Engineer: A lone arginine sits among the acidic side chains of this site on glycine cleavage system H protein.

The target is: MTQVPDNLKYNRTHEWTRLEDDGTLTIGITDHAQSELGDLVFVETPTVGRHYDAEEACAVVESVKAASDIYAPVGGEVIEANSELQDSPELVNTDPYGEGWIMRIRPDDSDDLEQLLDPEDYQDLVADEE

The starting antibody Fv is: VH: QVQLQESGPGLVKPSETLSLTCTVSGFFLTQEESHWVRQAPGKGLEWLGVIDGDGNTNYNTPFTSRLTISVDTSKNQFSLKLSSVTAADTAVYYCAREKAFYLDHWGQGTLVTVSS VL: EIVLTQSPDFQSVTPKEKVTITCRASQSVSNRLHWYQQKPDQSPKLLIKHATSLLSGIPSRFSGSGSGTDFTLTINSLEAEDAATYYCQQGYDYPSTFGQGTKLEIK

Analyst: All structures and binding changes here are computed, not measured. HC and LC mark the binder's heavy and light chains, each numbered sequentially.

Engineer: Would HC phenylalanine 28 to lysine, HC glutamate 32 to asparagine and LC aspartate 93 to glutamate loosen the hold?

Analyst: No, the predicted hold is about unchanged, so the start remains the current lead. In CDR-H1, Lys28 rests against target Glu55 as phenylalanine does. HC Asn32 removes a like charge near Glu55 but loses the salt bridge to target Arg12, possibly an even trade. LC position 93 makes no lasting contact.

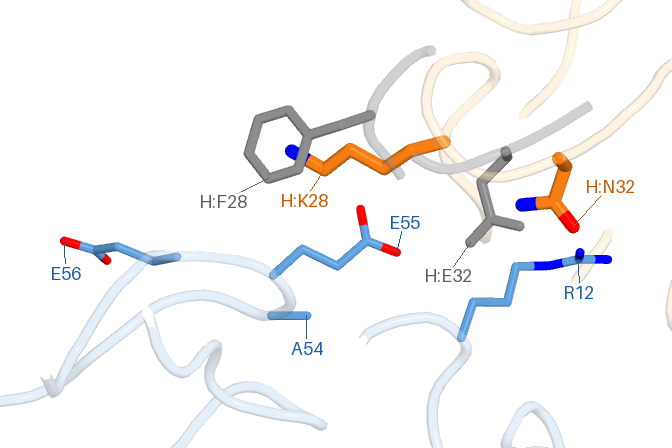
HC phenylalanine 28 to lysine and glutamate 32 to asparagine, old side chains gray and new orange, with target Arg12 and Glu55 in blue. Only one of the repeated predictions is pictured each time, with dashes for its possible hydrogen bonds; only those that persist from model to model count as bonds in the text.

Engineer: Are HC glutamine 31 to valine, HC glutamate 98 to aspartate and LC histidine 50 to asparagine an upgrade?

Analyst: Yes, a predicted upgrade, and this candidate becomes the current lead. HC Val31 nestles against target Thr13 and Glu55, which glutamine only grazes. The shorter Asp98 in CDR-H3 forms a salt bridge with target Arg12, as does HC Glu33. LC Asn50 keeps the hydrogen bond to target Asp121. Better pairing around the arginine may outweigh HC Lys99's lost bonds to the target backbone.

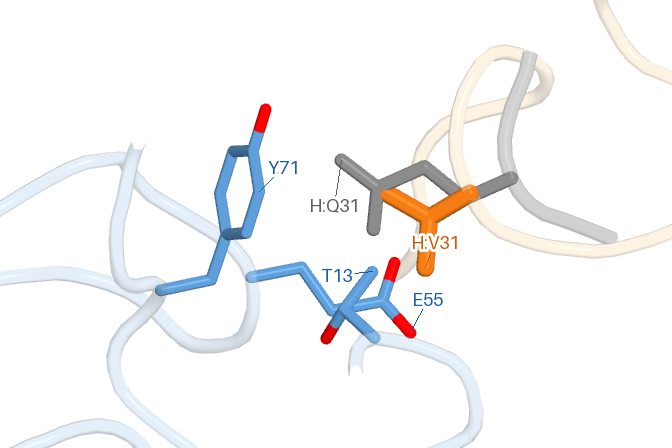
HC glutamine 31 to valine beside target Thr13, Glu55 and Tyr71.

Engineer: After HC phenylalanine 28 to lysine and LC serine 30 to aspartate, does the binder attach better?

Analyst: Yes, it is predicted to, and both edits carry forward. HC position 28 keeps its backbone hydrogen bond to target Glu55 and its packing against Glu55 and Glu56. LC position 30 has no stable contact either way. The contacts don't explain the gain, though lysine plausibly suits those acidic neighbours.

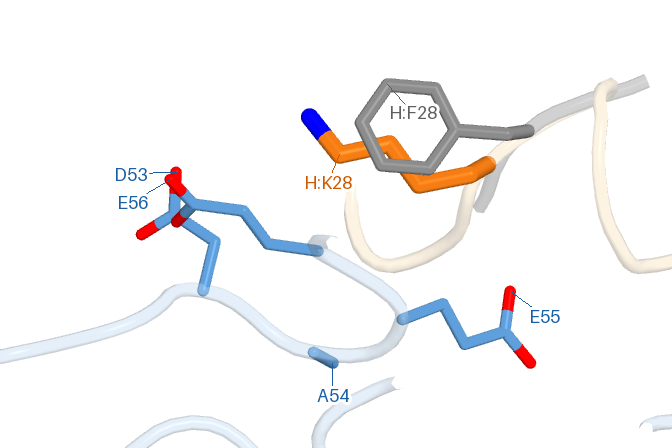
HC phenylalanine 28 to lysine beside target Glu55 and Glu56.

Engineer: Would HC alanine 100 to tyrosine with LC arginine 32 to alanine be a step backward?

Analyst: Yes, predicted binding worsens sharply, and the candidate cannot be placed reliably. In the current lead, HC Ala100 fits against target Asp121 and Leu125, while LC Arg32 pairs with target Asp128 and bonds to Asp124's backbone. Tyrosine may crowd that helix, and alanine cannot supply the charge.

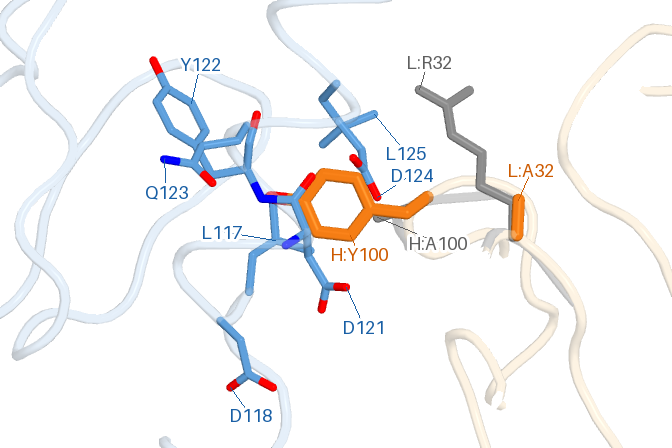
HC alanine 100 to tyrosine and LC arginine 32 to alanine, laid onto the earlier pose near target Asp121, Asp124 and Leu125.

Engineer: Do HC glutamate 32 to asparagine and HC aspartate 98 to glutamate make a better binder?

Analyst: No, a far poorer one by prediction, with no dependable binding mode. The edits replace HC Glu32, which lies against target Glu55, and HC Asp98, which pairs with target Arg12. Glutamate keeps the charge at 98, so length may matter, although neither edit is isolated.

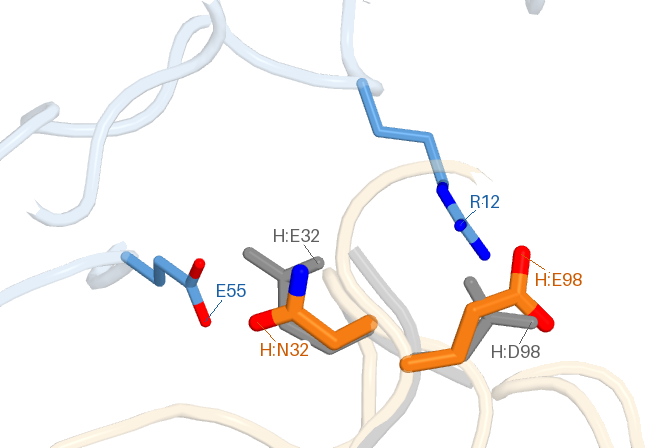
HC glutamate 32 to asparagine and aspartate 98 to glutamate, laid onto the earlier pose near target Arg12 and Glu55.

Engineer: Would HC lysine 28 to phenylalanine, HC valine 31 to tyrosine and LC asparagine 50 to histidine be a gain or a loss?

Analyst: A large predicted loss. HC Phe28 loses the backbone bond to target Glu55. HC Tyr31 gains a backbone bond to target Arg12 but gives up valine's packing against Thr13 and Tyr71. LC His50 hydrogen-bonds to target Asp124 instead of Asp121. HC Glu32 also replaces HC Glu33 as Arg12's partner, suggesting an unfavorable shift of CDR-H1.

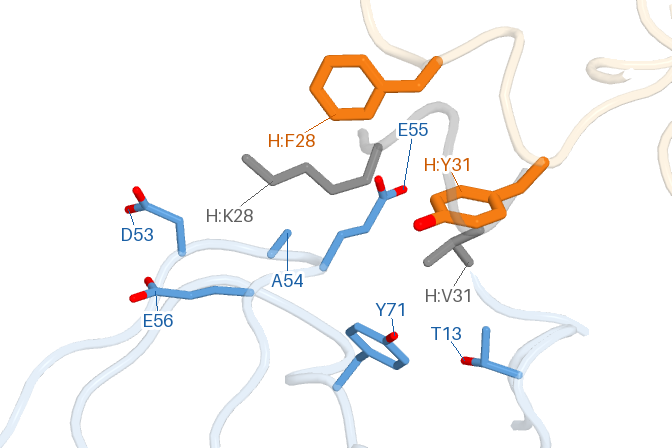
HC valine 31 to tyrosine and lysine 28 to phenylalanine near target Thr13, Glu55 and Tyr71.

Engineer: Would you expect HC tyrosine 102 to methionine and LC serine 56 to tyrosine to loosen the hold?

Analyst: Yes, the modelled hold loosens greatly, leaving the placement uncertain. Methionine cannot reproduce HC Tyr102's hydrogen bond to target Asp121. In CDR-L2, Ser56 bonds to target Glu114, where a bulky ring may not fit.

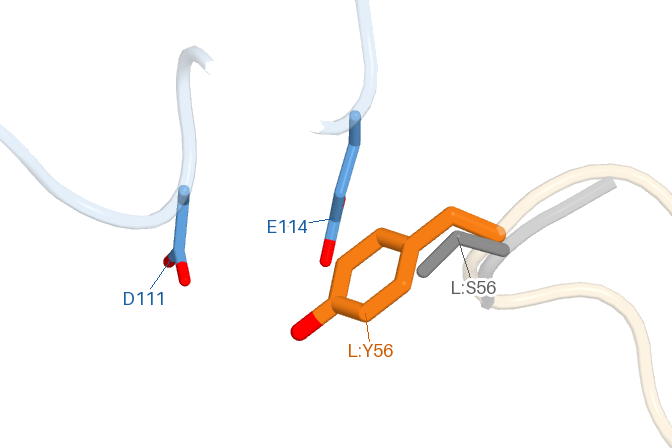
LC serine 56 to tyrosine, laid onto the earlier pose near target Asp111 and Glu114.

Engineer: Is HC lysine 28 to leucine with HC aspartate 98 to glycine an upgrade?

Analyst: No, a steep predicted downgrade, without a trustworthy structure. Leucine removes the positive charge beside target Glu55 and Glu56. Glycine cannot form the salt bridge to target Arg12 and may make CDR-H3 floppier.

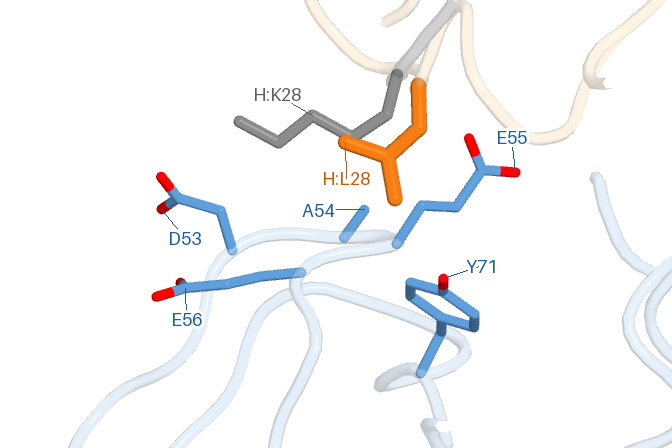
HC lysine 28 to leucine, laid onto the earlier pose near target Glu55 and Glu56.

Engineer: Does it attach better after HC arginine 97 to tyrosine, aspartate 98 to serine and phenylalanine 101 to methionine?

Analyst: No, it is predicted to attach far less well, and its new contacts are unclear. In the current lead, these CDR-H3 residues respectively hydrogen-bond to target Gln115, pair with Arg12, and cover Asp124, Leu125 and Asp128. Disturbing any of them could be responsible.

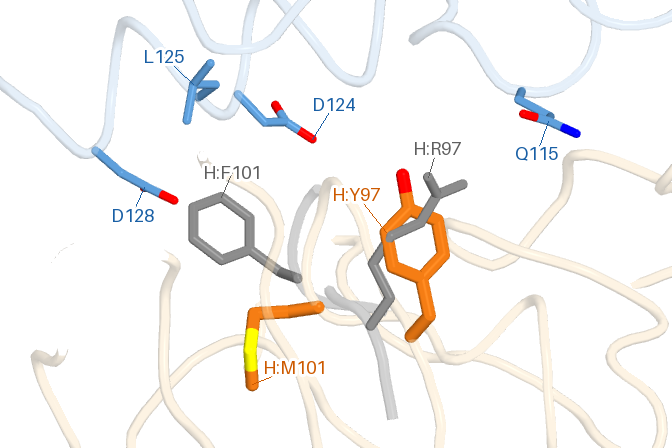
HC phenylalanine 101 to methionine and arginine 97 to tyrosine near target Gln115, Leu125 and Asp128.

Engineer: Would LC asparagine 31 to lysine and LC serine 96 to tryptophan be a step backward?

Analyst: No, a predicted step forward, and both join the current lead. In CDR-L1, Lys31 turns a hydrogen bond with target Glu120 into a salt bridge. That is a plausible cause, but LC Trp96 could help indirectly, despite making no lasting target contact, just like serine.

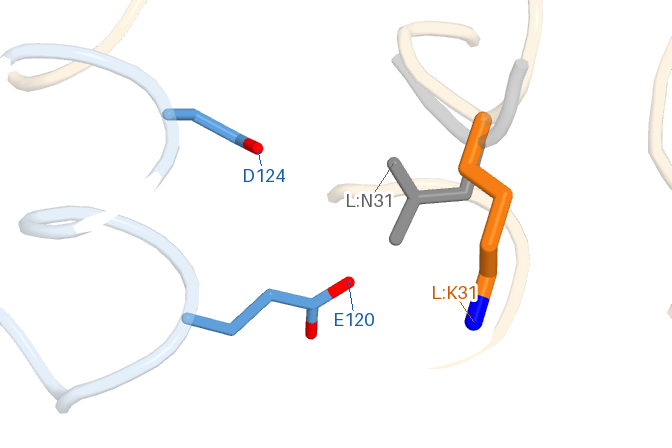
LC asparagine 31 to lysine beside target Glu120 and Asp124.

Engineer: Is the candidate with HC tyrosine 102 to histidine and LC lysine 49 to phenylalanine a better binder?

Analyst: No, it is computed to be much poorer, with no reliable orientation. Phenylalanine cannot keep the salt bridges from LC Lys49, a framework residue, to target Asp118 and Asp121. The shorter histidine may also miss HC Tyr102's bond to Asp121.

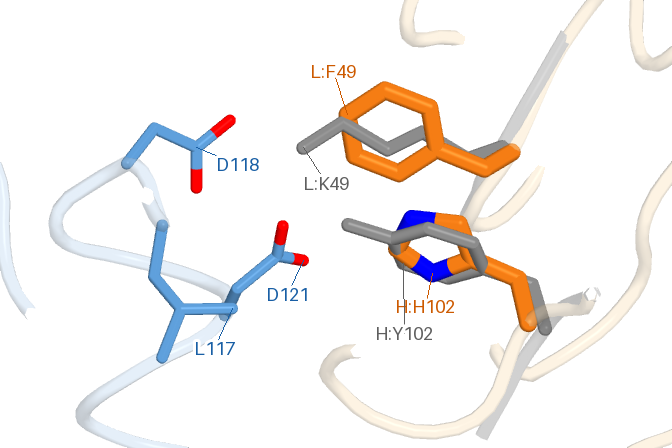
LC lysine 49 to phenylalanine and HC tyrosine 102 to histidine, laid onto the earlier pose near target Asp118 and Asp121.

Engineer: Are HC glutamate 32 to aspartate, HC phenylalanine 101 to asparagine and LC asparagine 50 to lysine a gain or a loss?

Analyst: A predicted loss. LC Lys50 gains salt bridges to target Asp121 and Asp124, but HC Asn101 loses the ring's packing along that helix, and HC Ala100 leaves target Leu125. HC Asp32 gives up target Glu55 and only brushes Arg12. Added charge pairs apparently cannot make up for the lost packing.

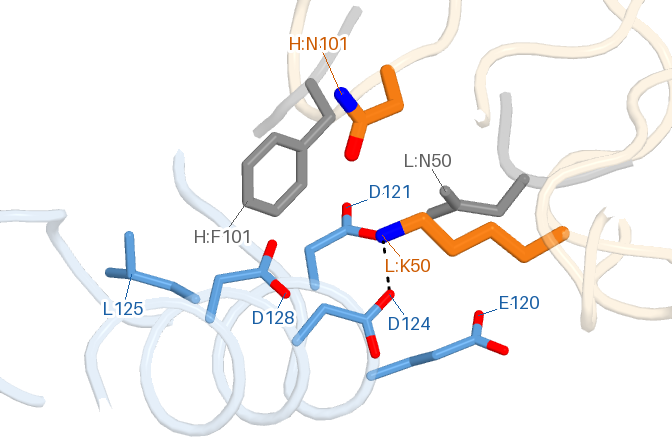
LC asparagine 50 to lysine and HC phenylalanine 101 to asparagine near target Asp121, Asp124 and Leu125.

Engineer: Would HC lysine 28 to phenylalanine, HC valine 31 to glutamine and LC asparagine 50 to histidine loosen the hold?

Analyst: Yes, it is expected to loosen. HC Phe28 drops the backbone bond to target Glu55, HC Gln31 loses target Thr13, and HC Glu33 no longer lies against target Arg12. LC His50 still bonds to target Asp121 and adds packing, so CDR-H1 seems the likelier cause.

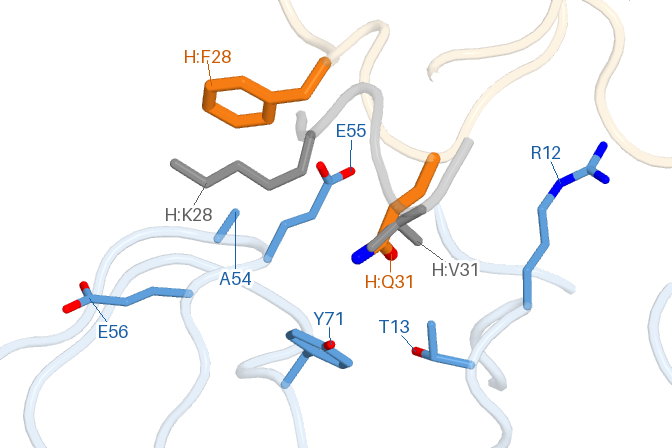
HC valine 31 to glutamine and lysine 28 to phenylalanine near target Arg12, Thr13 and Glu55.

Engineer: Is HC lysine 28 to tyrosine with LC serine 53 to asparagine an upgrade?

Analyst: No, a predicted downgrade. HC Tyr28 keeps lysine's contacts, and LC Asn53 hydrogen-bonds to target Glu120, which serine hardly reaches. The contacts don't account for the drop, but losing positive charge near target Glu55 and Glu56 might.

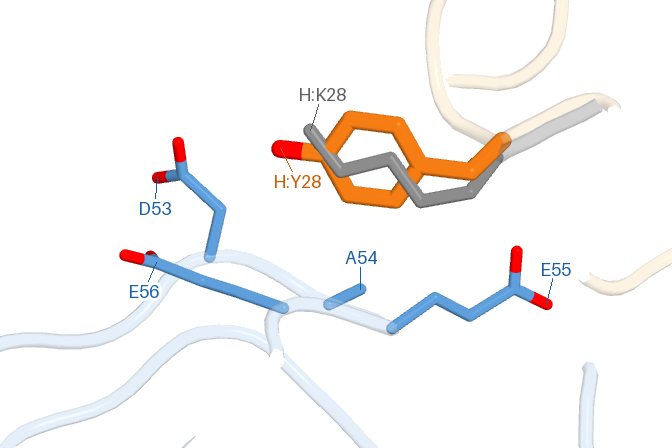
HC lysine 28 to tyrosine beside target Glu55 and Glu56.

Engineer: Which design is best overall?

Analyst: The one carrying HC Lys28, Val31 and Asp98 with LC Asp30, Lys31, Asn50 and Trp96. It is predicted to bind far better than the start, through a confidently modelled interface.

Its sequence is: VH: QVQLQESGPGLVKPSETLSLTCTVSGFKLTVEESHWVRQAPGKGLEWLGVIDGDGNTNYNTPFTSRLTISVDTSKNQFSLKLSSVTAADTAVYYCARDKAFYLDHWGQGTLVTVSS VL: EIVLTQSPDFQSVTPKEKVTITCRASQSVDKRLHWYQQKPDQSPKLLIKNATSLLSGIPSRFSGSGSGTDFTLTINSLEAEDAATYYCQQGYDYPWTFGQGTKLEIK

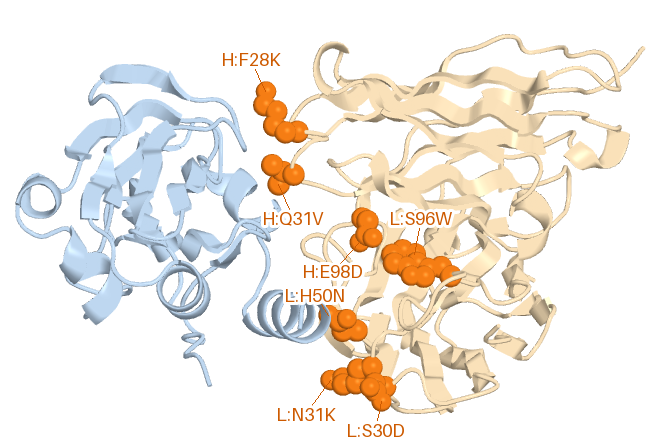
The final complex, target pale blue and binder pale orange, with side chains that differ from the start as orange spheres.

Engineer: What does this target want from a binder?

Analyst: The edits come in groups, so individual roles are inferences. Along target Asp118 to Asp128, the predictions favor positive charges at LC 31, 32 and 49, hydrogen bonds to Asp121 from HC Tyr102 and LC Asn50, and a small HC Ala100 beside an aromatic HC Phe101 over Leu125.

Near target Thr13, Glu55 and Glu56, they favor lysine at HC 28 and compact valine at HC 31. Around target Arg12 they favor acids, HC Glu33 and the short HC Asp98, although Asp98's salt bridge is not among the final model's main contacts.

They argue against rings at HC 28, 31 or 100, stripping charge from LC 32 or 49, replacing HC Asp98 or Tyr102, and trading HC Phe101's packing for more salt bridges.